# Antibody contacts at a helix-and-loop surface of a Bacteroidales FMN-binding domain

A surface that mixes charged and nonpolar groups makes two demands on a binder: hydrocarbon has to be covered closely, and any polar group stripped of water needs a new partner. The site considered here, on an FMN-binding domain-containing protein from Bacteroidales, is of this kind, with lysine and arginine lying among leucine, proline and threonine across several loops and a helix.

Target sequence: MKIRNLLLTAAAVTTAAVAMTSGGSADDVMTRSADGTYVVNTTTLAPTVKGYAGATPLKIHIKNDRVVKIEALPNRESHNLFLRAEKGLFGKWTGKHVGEASKQKVDAVSGATYSSNAIKENVKRGLSYYRKHKK

Starting antibody Fv: VH: EVQLVQSGAEVKKPGASVKVSCKASGYTFTTSYMHWVRQAPGQGLEWIGGIDLLLDTTKYRRKFQGRVTMTADTSTSTVYMELSSLRSEDTAVYYCTRVTVRGGHPSLEYWGQGTLVTVSS VL: DVQVTQSPSSLSASVGDRVTITCRSSQSSGGGNGGPDPSWYLHKPGKAPQLLIYGASNRASGVPDRFSGSGSGTDFTLTISSLQPEDFATYYCLQIGYNSATFGQGTKVEIK

The predicted pose of the binder on its target:
């Protein structure tokens, strides 16, 4: 039973993609789409944070101070283990206000500890960036 | 282009403090992780500590804990290192440097020019 | 704390020699949150350190092909395939941790 079909987020992803093609300024870390959704790219925000094999950069979509969607960017982690961490973790922040999400304790997914910890740190750094630079 | 420009040389007496500045340009300052490294005469490179400008946290090597303070001024894109209770063995060239990531690998690609601090009676 | 040990601490060599410097870390760089891959630096008196190798084996921009890095886990090697006059310097390996940096003690390469 899988859910989420908020694959309506697929439409939001399309909107974010359009906004991203317009970003090219000094603020490549965070862009804002026409509908008010911010997208924070954590690629440069966690320079020393590694999972098992390498970095785990994310795009965090935020609208009205709430996390709408988290998507993984390419990484070198084991596909199956990273997918398990992704499915176990991204929902812990999705739908929450950024203040609540920033304070939330989130346990690593069993069997994917390194990927889980890197994801958690990328979320922490992405939300911190949003809170400091939104507006 | 990335540049890190440090304050000039200083001569200090034992027991005094020194504050070295490092002005950054050519990159996004507020997301940087900056380190301070020194080299005393005849010695190797020694990490002193670092400041995480995104999370507003610091970490110092244990031997400097209690004597070193690292701060930043975002409006001037400048980091500072203050070392107190100076001793003659603190005579060194002090470098600021920042973490850079290439292909997912962190390193210290950019360095300040160095600041000589001389501690003598 | 991560400990990083270089060997040898110094060596004498002639132009054209092959030079090998080793670096051993108390933490593995491959698995987990133990830290990033090591990097290698050249340092000459009066100059800031210069990045040579990052990620154990990747040459930094502008670094000649005679410099190469290798290794995995806790053991890493910097090799200079044919020493040139400008290569007489002190070499450092570095392990950057999550929020820290640990240098080896350095290897001084002197002209024979």

All structures and outcomes come from structure prediction, with no assay behind them. Binder residues carry H: for the heavy chain or L: for the light chain, target residues have no prefix, and numbering runs sequentially along each chain. Each design is made from the running best and compared with it.

## Loop positions on the heavy and light chains

The first design carries H:L54S in CDR-H2. The starting Fv cannot be placed reliably on the target, so H:Leu54 has no assignable partners. Predicted affinity decreases. The variant's placement is also uncertain, and although the loss of nonpolar surface is a plausible cause, no contact confirms it.

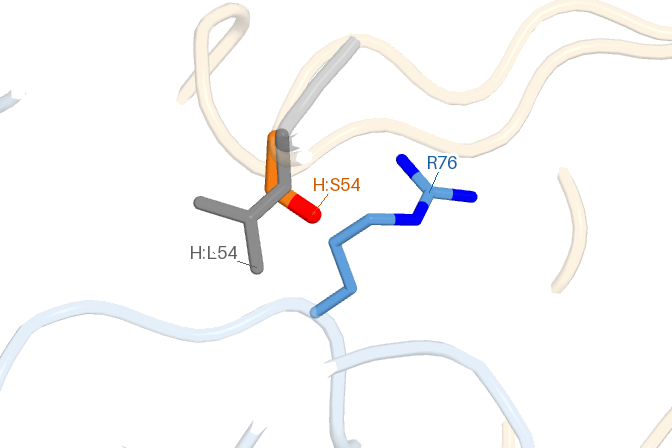
H:L54S near target Arg76, with the old binder laid onto the new pose; the old side chain is gray, the new one orange and target residues blue. In every panel, a dashed line is a polar contact in that particular model; the text goes by what most predictions agree on, which may be fewer bonds.

In CDR-H3, H:P106M exchanges a proline of unknown contacts for a flexible methionine. This design is predicted to bind worse, and its pose remains unresolved. Proline restricts the backbone, so its removal may loosen the loop.

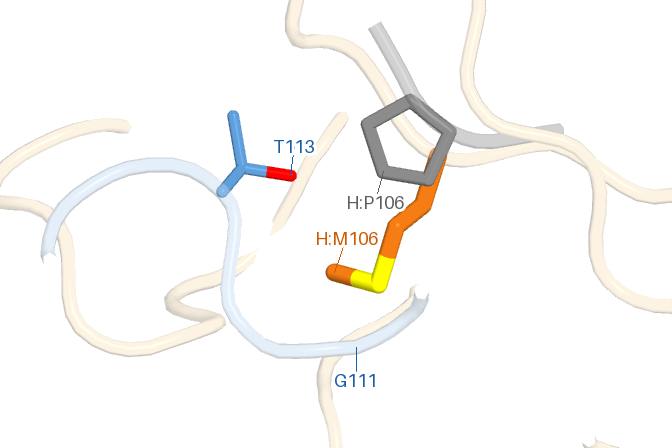
H:P106M with target Gly111 and Thr113, the old binder superposed on the new pose.

L:G32M adds a side chain at L:Gly32 of CDR-L1, whose partners are likewise undefined. Predicted affinity is lower. No dependable contacts explain this, though glycine may permit a turn that methionine disfavors.

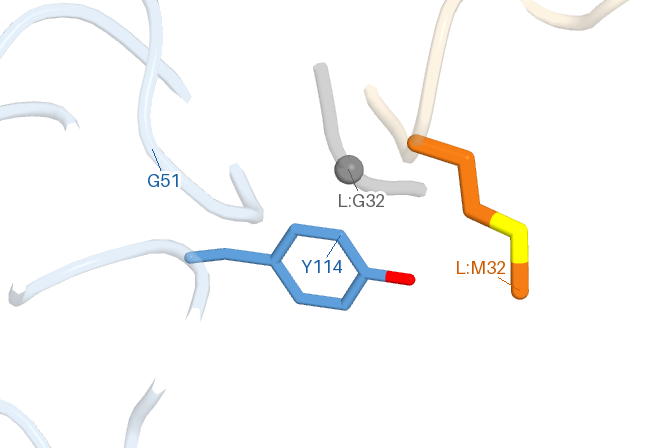
L:G32M with target Gly51 and Tyr114.

Further along that loop, L:P36Y puts a large aromatic ring in place of a proline with no established contacts. The design is predicted to bind worse. Its placement stays doubtful, leaving open whether the added ring or the lost proline is responsible.

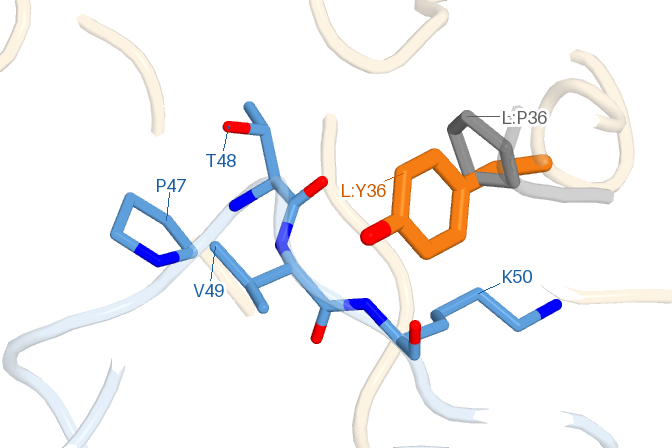
L:P36Y with target Pro47, Thr48, Val49 and Lys50.

H:P106L returns to the CDR-H3 proline, still without known partners, and substitutes a branched side chain. Predicted affinity decreases, and no reliable pose emerges. Since leucine and methionine both fall short, the proline's shape probably matters more than nonpolar character alone.

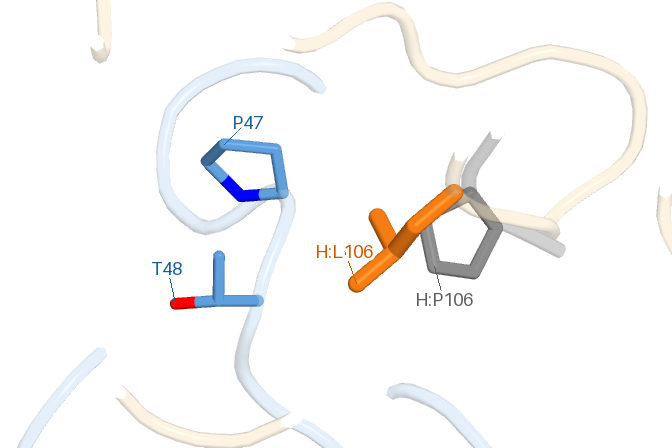
H:P106L with target Pro47 and Thr48.

With L:P36L, the CDR-L1 proline of undefined contacts becomes leucine. Predicted affinity is about the same, the pose is still unsettled, and the starting Fv remains the running best. Proline thus seems dispensable here, which suggests that tyrosine's bulk or polarity causes its penalty.

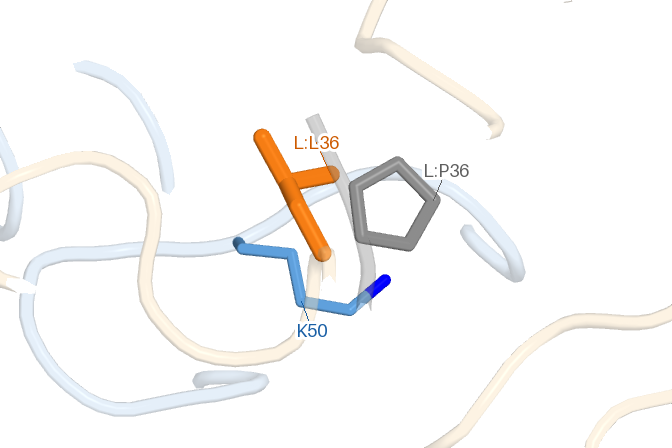
L:P36L with target Lys50.

L:N33E introduces a negative charge at L:Asn33, another CDR-L1 residue without assignable neighbors on the target. Predicted binding hardly changes, and the edit is not kept. The placement is too uncertain to show whether the carboxylate finds a partner.

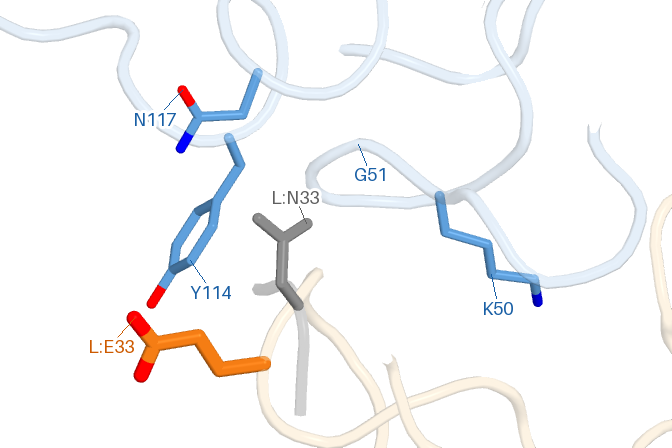
L:N33E with target Lys50, Gly51, Tyr114 and Asn117.

In CDR-L3, L:A101F enlarges an alanine whose contacts cannot be specified. The modelled interface improves, and this design becomes the running best. The Fv now takes a defined position, with L:Phe101 resting against Thr48. The ring probably covers threonine surface that a lone methyl group cannot reach.

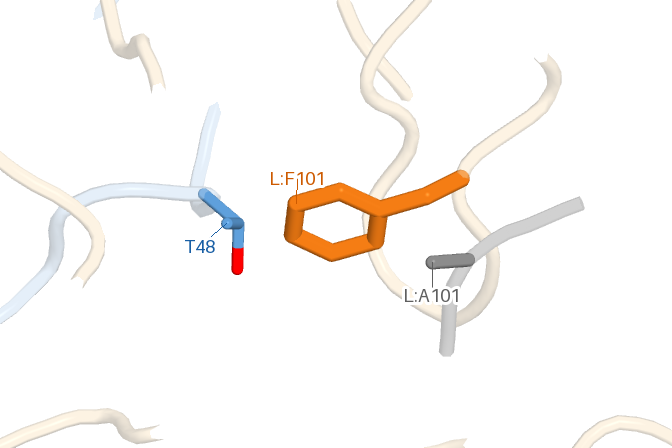
L:A101F with target Thr48.

## CDR-H2 at the helix and CDR-H3 at the loops

H:L54W alters a leucine that, in the running best, sits among Leu45, Arg125, Ser128 and Tyr129 and hydrogen-bonds through its backbone to Lys132. Predicted affinity is far lower. The variant can no longer be placed with confidence, which suggests that the rigid indole is too large for the space leucine occupies.

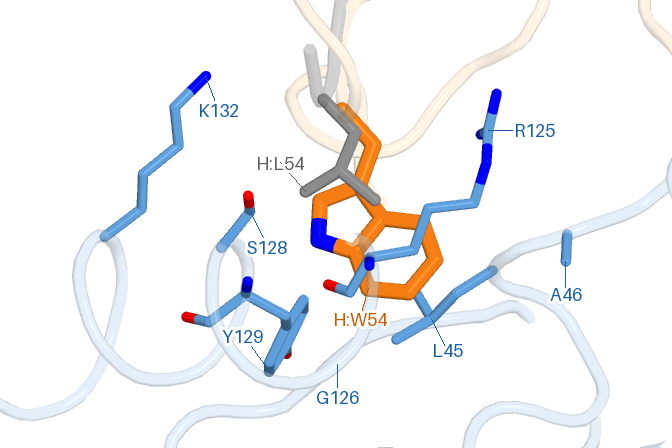
H:L54W laid onto the earlier design's pose, with target residues including Leu45, Arg125, Ser128, Tyr129 and Lys132.

H:G104L gives a side chain to a CDR-H3 glycine that only grazes Ala55 and Arg76. Predicted affinity increases, and the edit joins L:A101F in the running best. H:Leu104 lies against Ala55 and Pro57, whose small nonpolar side chains plausibly suit an aliphatic partner. Elsewhere, H:Tyr33 leaves Thr48, settles against Leu45, and forms hydrogen bonds to the Leu45 backbone and to Arg125, so the benefit may not be wholly local.

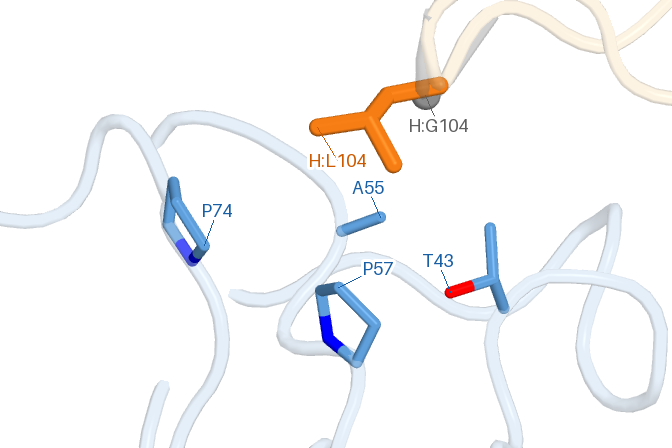
H:G104L with target Thr43, Ala55, Pro57 and Pro74.

H:Asp52 in CDR-H2 forms a salt bridge with Arg125, and H:D52S replaces its carboxylate with a hydroxyl. The modelled interface deteriorates sharply. Serine finds no lasting partner and the Fv shifts. H:Thr30 loses its hydrogen bond to His133, H:Thr31 trades Leu45 and Tyr129 for Ser25, and H:Leu55 gains contact with Leu45 and a backbone hydrogen bond to Lys132. The charge pair appears to hold the heavy chain in register on the helix.

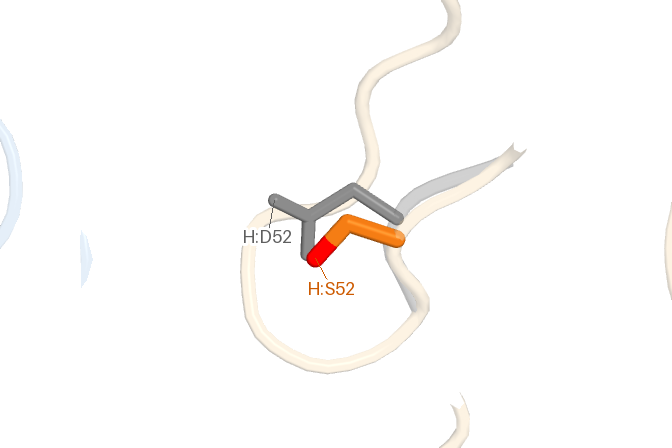
H:D52S, with the old binder laid onto the new pose and no target residue near enough to draw.

H:L54K places a positive charge where leucine meets Leu45, Arg125, Ser128 and Tyr129. This design is predicted to bind much worse. In a displaced pose, the lysine touches Thr44, Leu45 and Tyr129 but lacks the backbone bond to Lys132. H:Thr30 parts from His133 and H:Thr31 from Leu45 and Tyr129, although L:Tyr98 reaches Glu121. Repulsion from Arg125 and Lys132 may contribute, and serine, tryptophan and lysine together point to a need for a medium-sized nonpolar side chain.

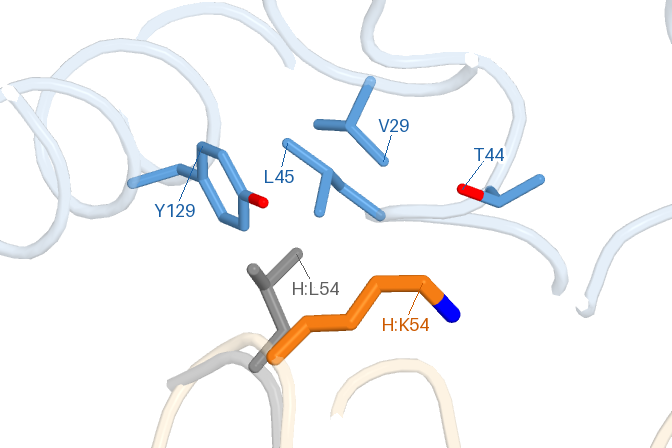
H:L54K with target Val29, Thr44, Leu45 and Tyr129, the old binder superposed on the new pose.

## CDR-L1 beside the Lys50 loop

L:G30Y installs a ring where glycine makes only glancing contact with Tyr52. Predicted affinity is essentially unchanged, so the running best keeps its glycine. The tyrosine does lie against Tyr52 and Ala53, but H:Tyr33 loses its interactions with Leu45 and its hydrogen bond to Arg125. The gain and the losses may cancel.

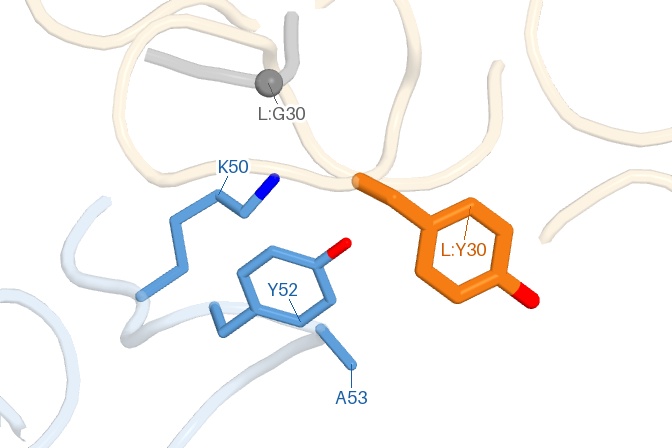
L:G30Y with target Lys50, Tyr52 and Ala53, the old binder laid onto the new pose.

L:D37L changes an aspartate that lies along Lys50 and forms a salt bridge with it. Predicted affinity decreases steeply. Leucine makes no persistent contact, the Fv moves, and H:Tyr33 loses its hold on Leu45. Because aspartate and leucine have similar branched shapes, the missing charge is the likely cause.

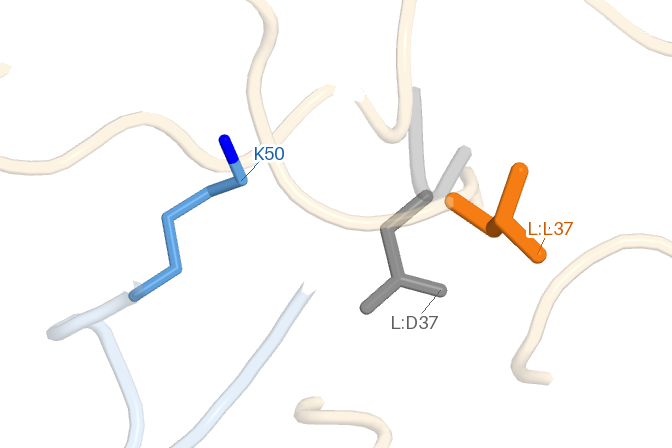
L:D37L with target Lys50.

## The heavy chain around Pro47 and Arg125

H:Y33Q replaces a CDR-H1 tyrosine that touches Leu45, Pro47 and Arg125 and hydrogen-bonds to Arg125 and the Leu45 backbone. The design is predicted to bind better and becomes the running best. Glutamine keeps the contact with Pro47 and makes a hydrogen bond to Thr48. As the pose adjusts, L:Tyr98 meets Glu121 and hydrogen-bonds to it, while H:Thr30 loses its bond to His133. The slimmer side chain may let the whole Fv seat more favorably, even though it touches less of the target itself.

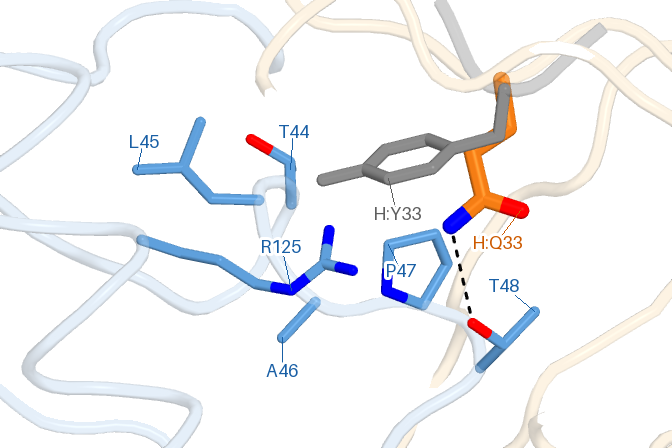
H:Y33Q with target Thr44, Leu45, Ala46, Pro47, Thr48 and Arg125.

H:D52W substitutes an indole for the carboxylate that still pairs with Arg125. Predicted affinity is much lower, and the variant has no dependable pose. Tryptophan can stack with arginine in other settings, but here neither a small nor a large neutral residue stands in for aspartate. The lost charge is the likely common cause, perhaps with crowding added.

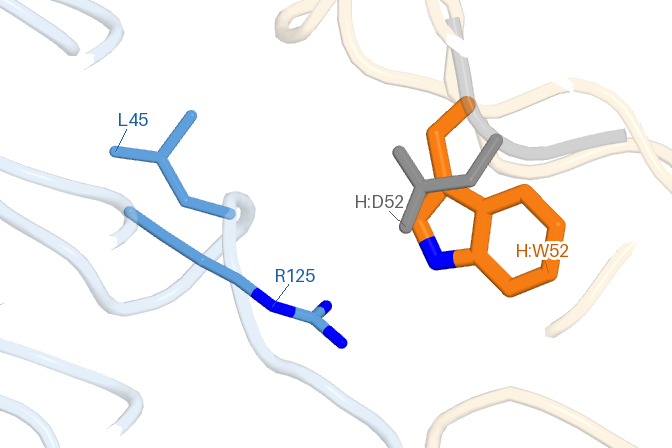
H:D52W with target Leu45 and Arg125.

## The interface as a whole

The best design overall is L:A101F + H:G104L + H:Y33Q. It is predicted to bind far better than the starting Fv, and its interface is modelled with confidence.

Final sequences: VH: EVQLVQSGAEVKKPGASVKVSCKASGYTFTTSQMHWVRQAPGQGLEWIGGIDLLLDTTKYRRKFQGRVTMTADTSTSTVYMELSSLRSEDTAVYYCTRVTVRGLHPSLEYWGQGTLVTVSS VL: DVQVTQSPSSLSASVGDRVTITCRSSQSSGGGNGGPDPSWYLHKPGKAPQLLIYGASNRASGVPDRFSGSGSGTDFTLTISSLQPEDFATYYCLQIGYNSFTFGQGTKVEIK

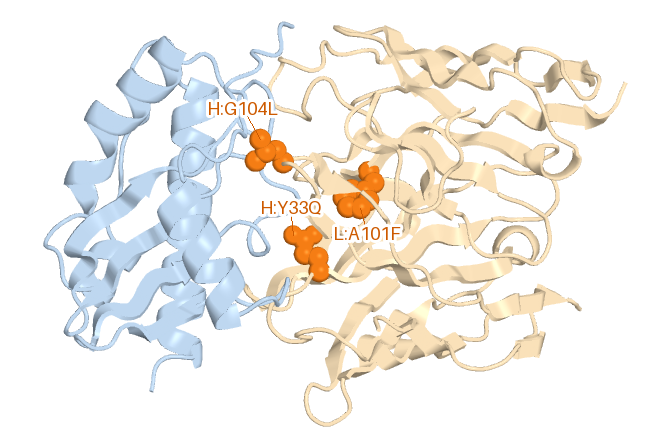
The whole final complex, with the target pale blue, the binder pale orange and the side chains that differ from the start as orange spheres.

At the helix, the predictions favor an acid beside a medium-sized aliphatic residue: H:Asp52 pairs with Arg125, and H:Leu54 fits among Leu45, Arg125, Ser128 and Tyr129. Around them, H:Thr31 meets Leu45 and Tyr129, H:Leu55 lies along Lys124 and Arg125, and H:Asp56 pairs with Lys132, although no edit tests these positions.

On the loops, they favor an aromatic ring at L:101 against Thr48, an aliphatic side chain at H:104 over Ala55 and Pro57, and a slender hydrogen-bonding one at H:33 beside Pro47 and Thr48. In the final model H:Leu104 also reaches Asn75 and Arg76 and bonds backbone to backbone with Ala55. Proline is preferred at H:106, next to Lys50, and an acid at L:37, whose salt bridge is now with Arg76 instead of Lys50. Untested contacts complete this face: H:Val99 and H:Val101 with Pro47, H:His105 with Arg76, L:Ile96 with Thr48 and Lys50, and L:Tyr98 with Val49 and Glu121.

The predictions disfavor removing the charge of H:Asp52 or L:Asp37, putting a small polar, very bulky or positive side chain at H:54, and exchanging H:Pro106 for an open-chain hydrophobic residue. Larger side chains in CDR-L1 bring no predicted gain at the positions tried. Added nonpolar bulk is favored where a small residue faces target surface that it can cover, provided the charge pairs stay intact.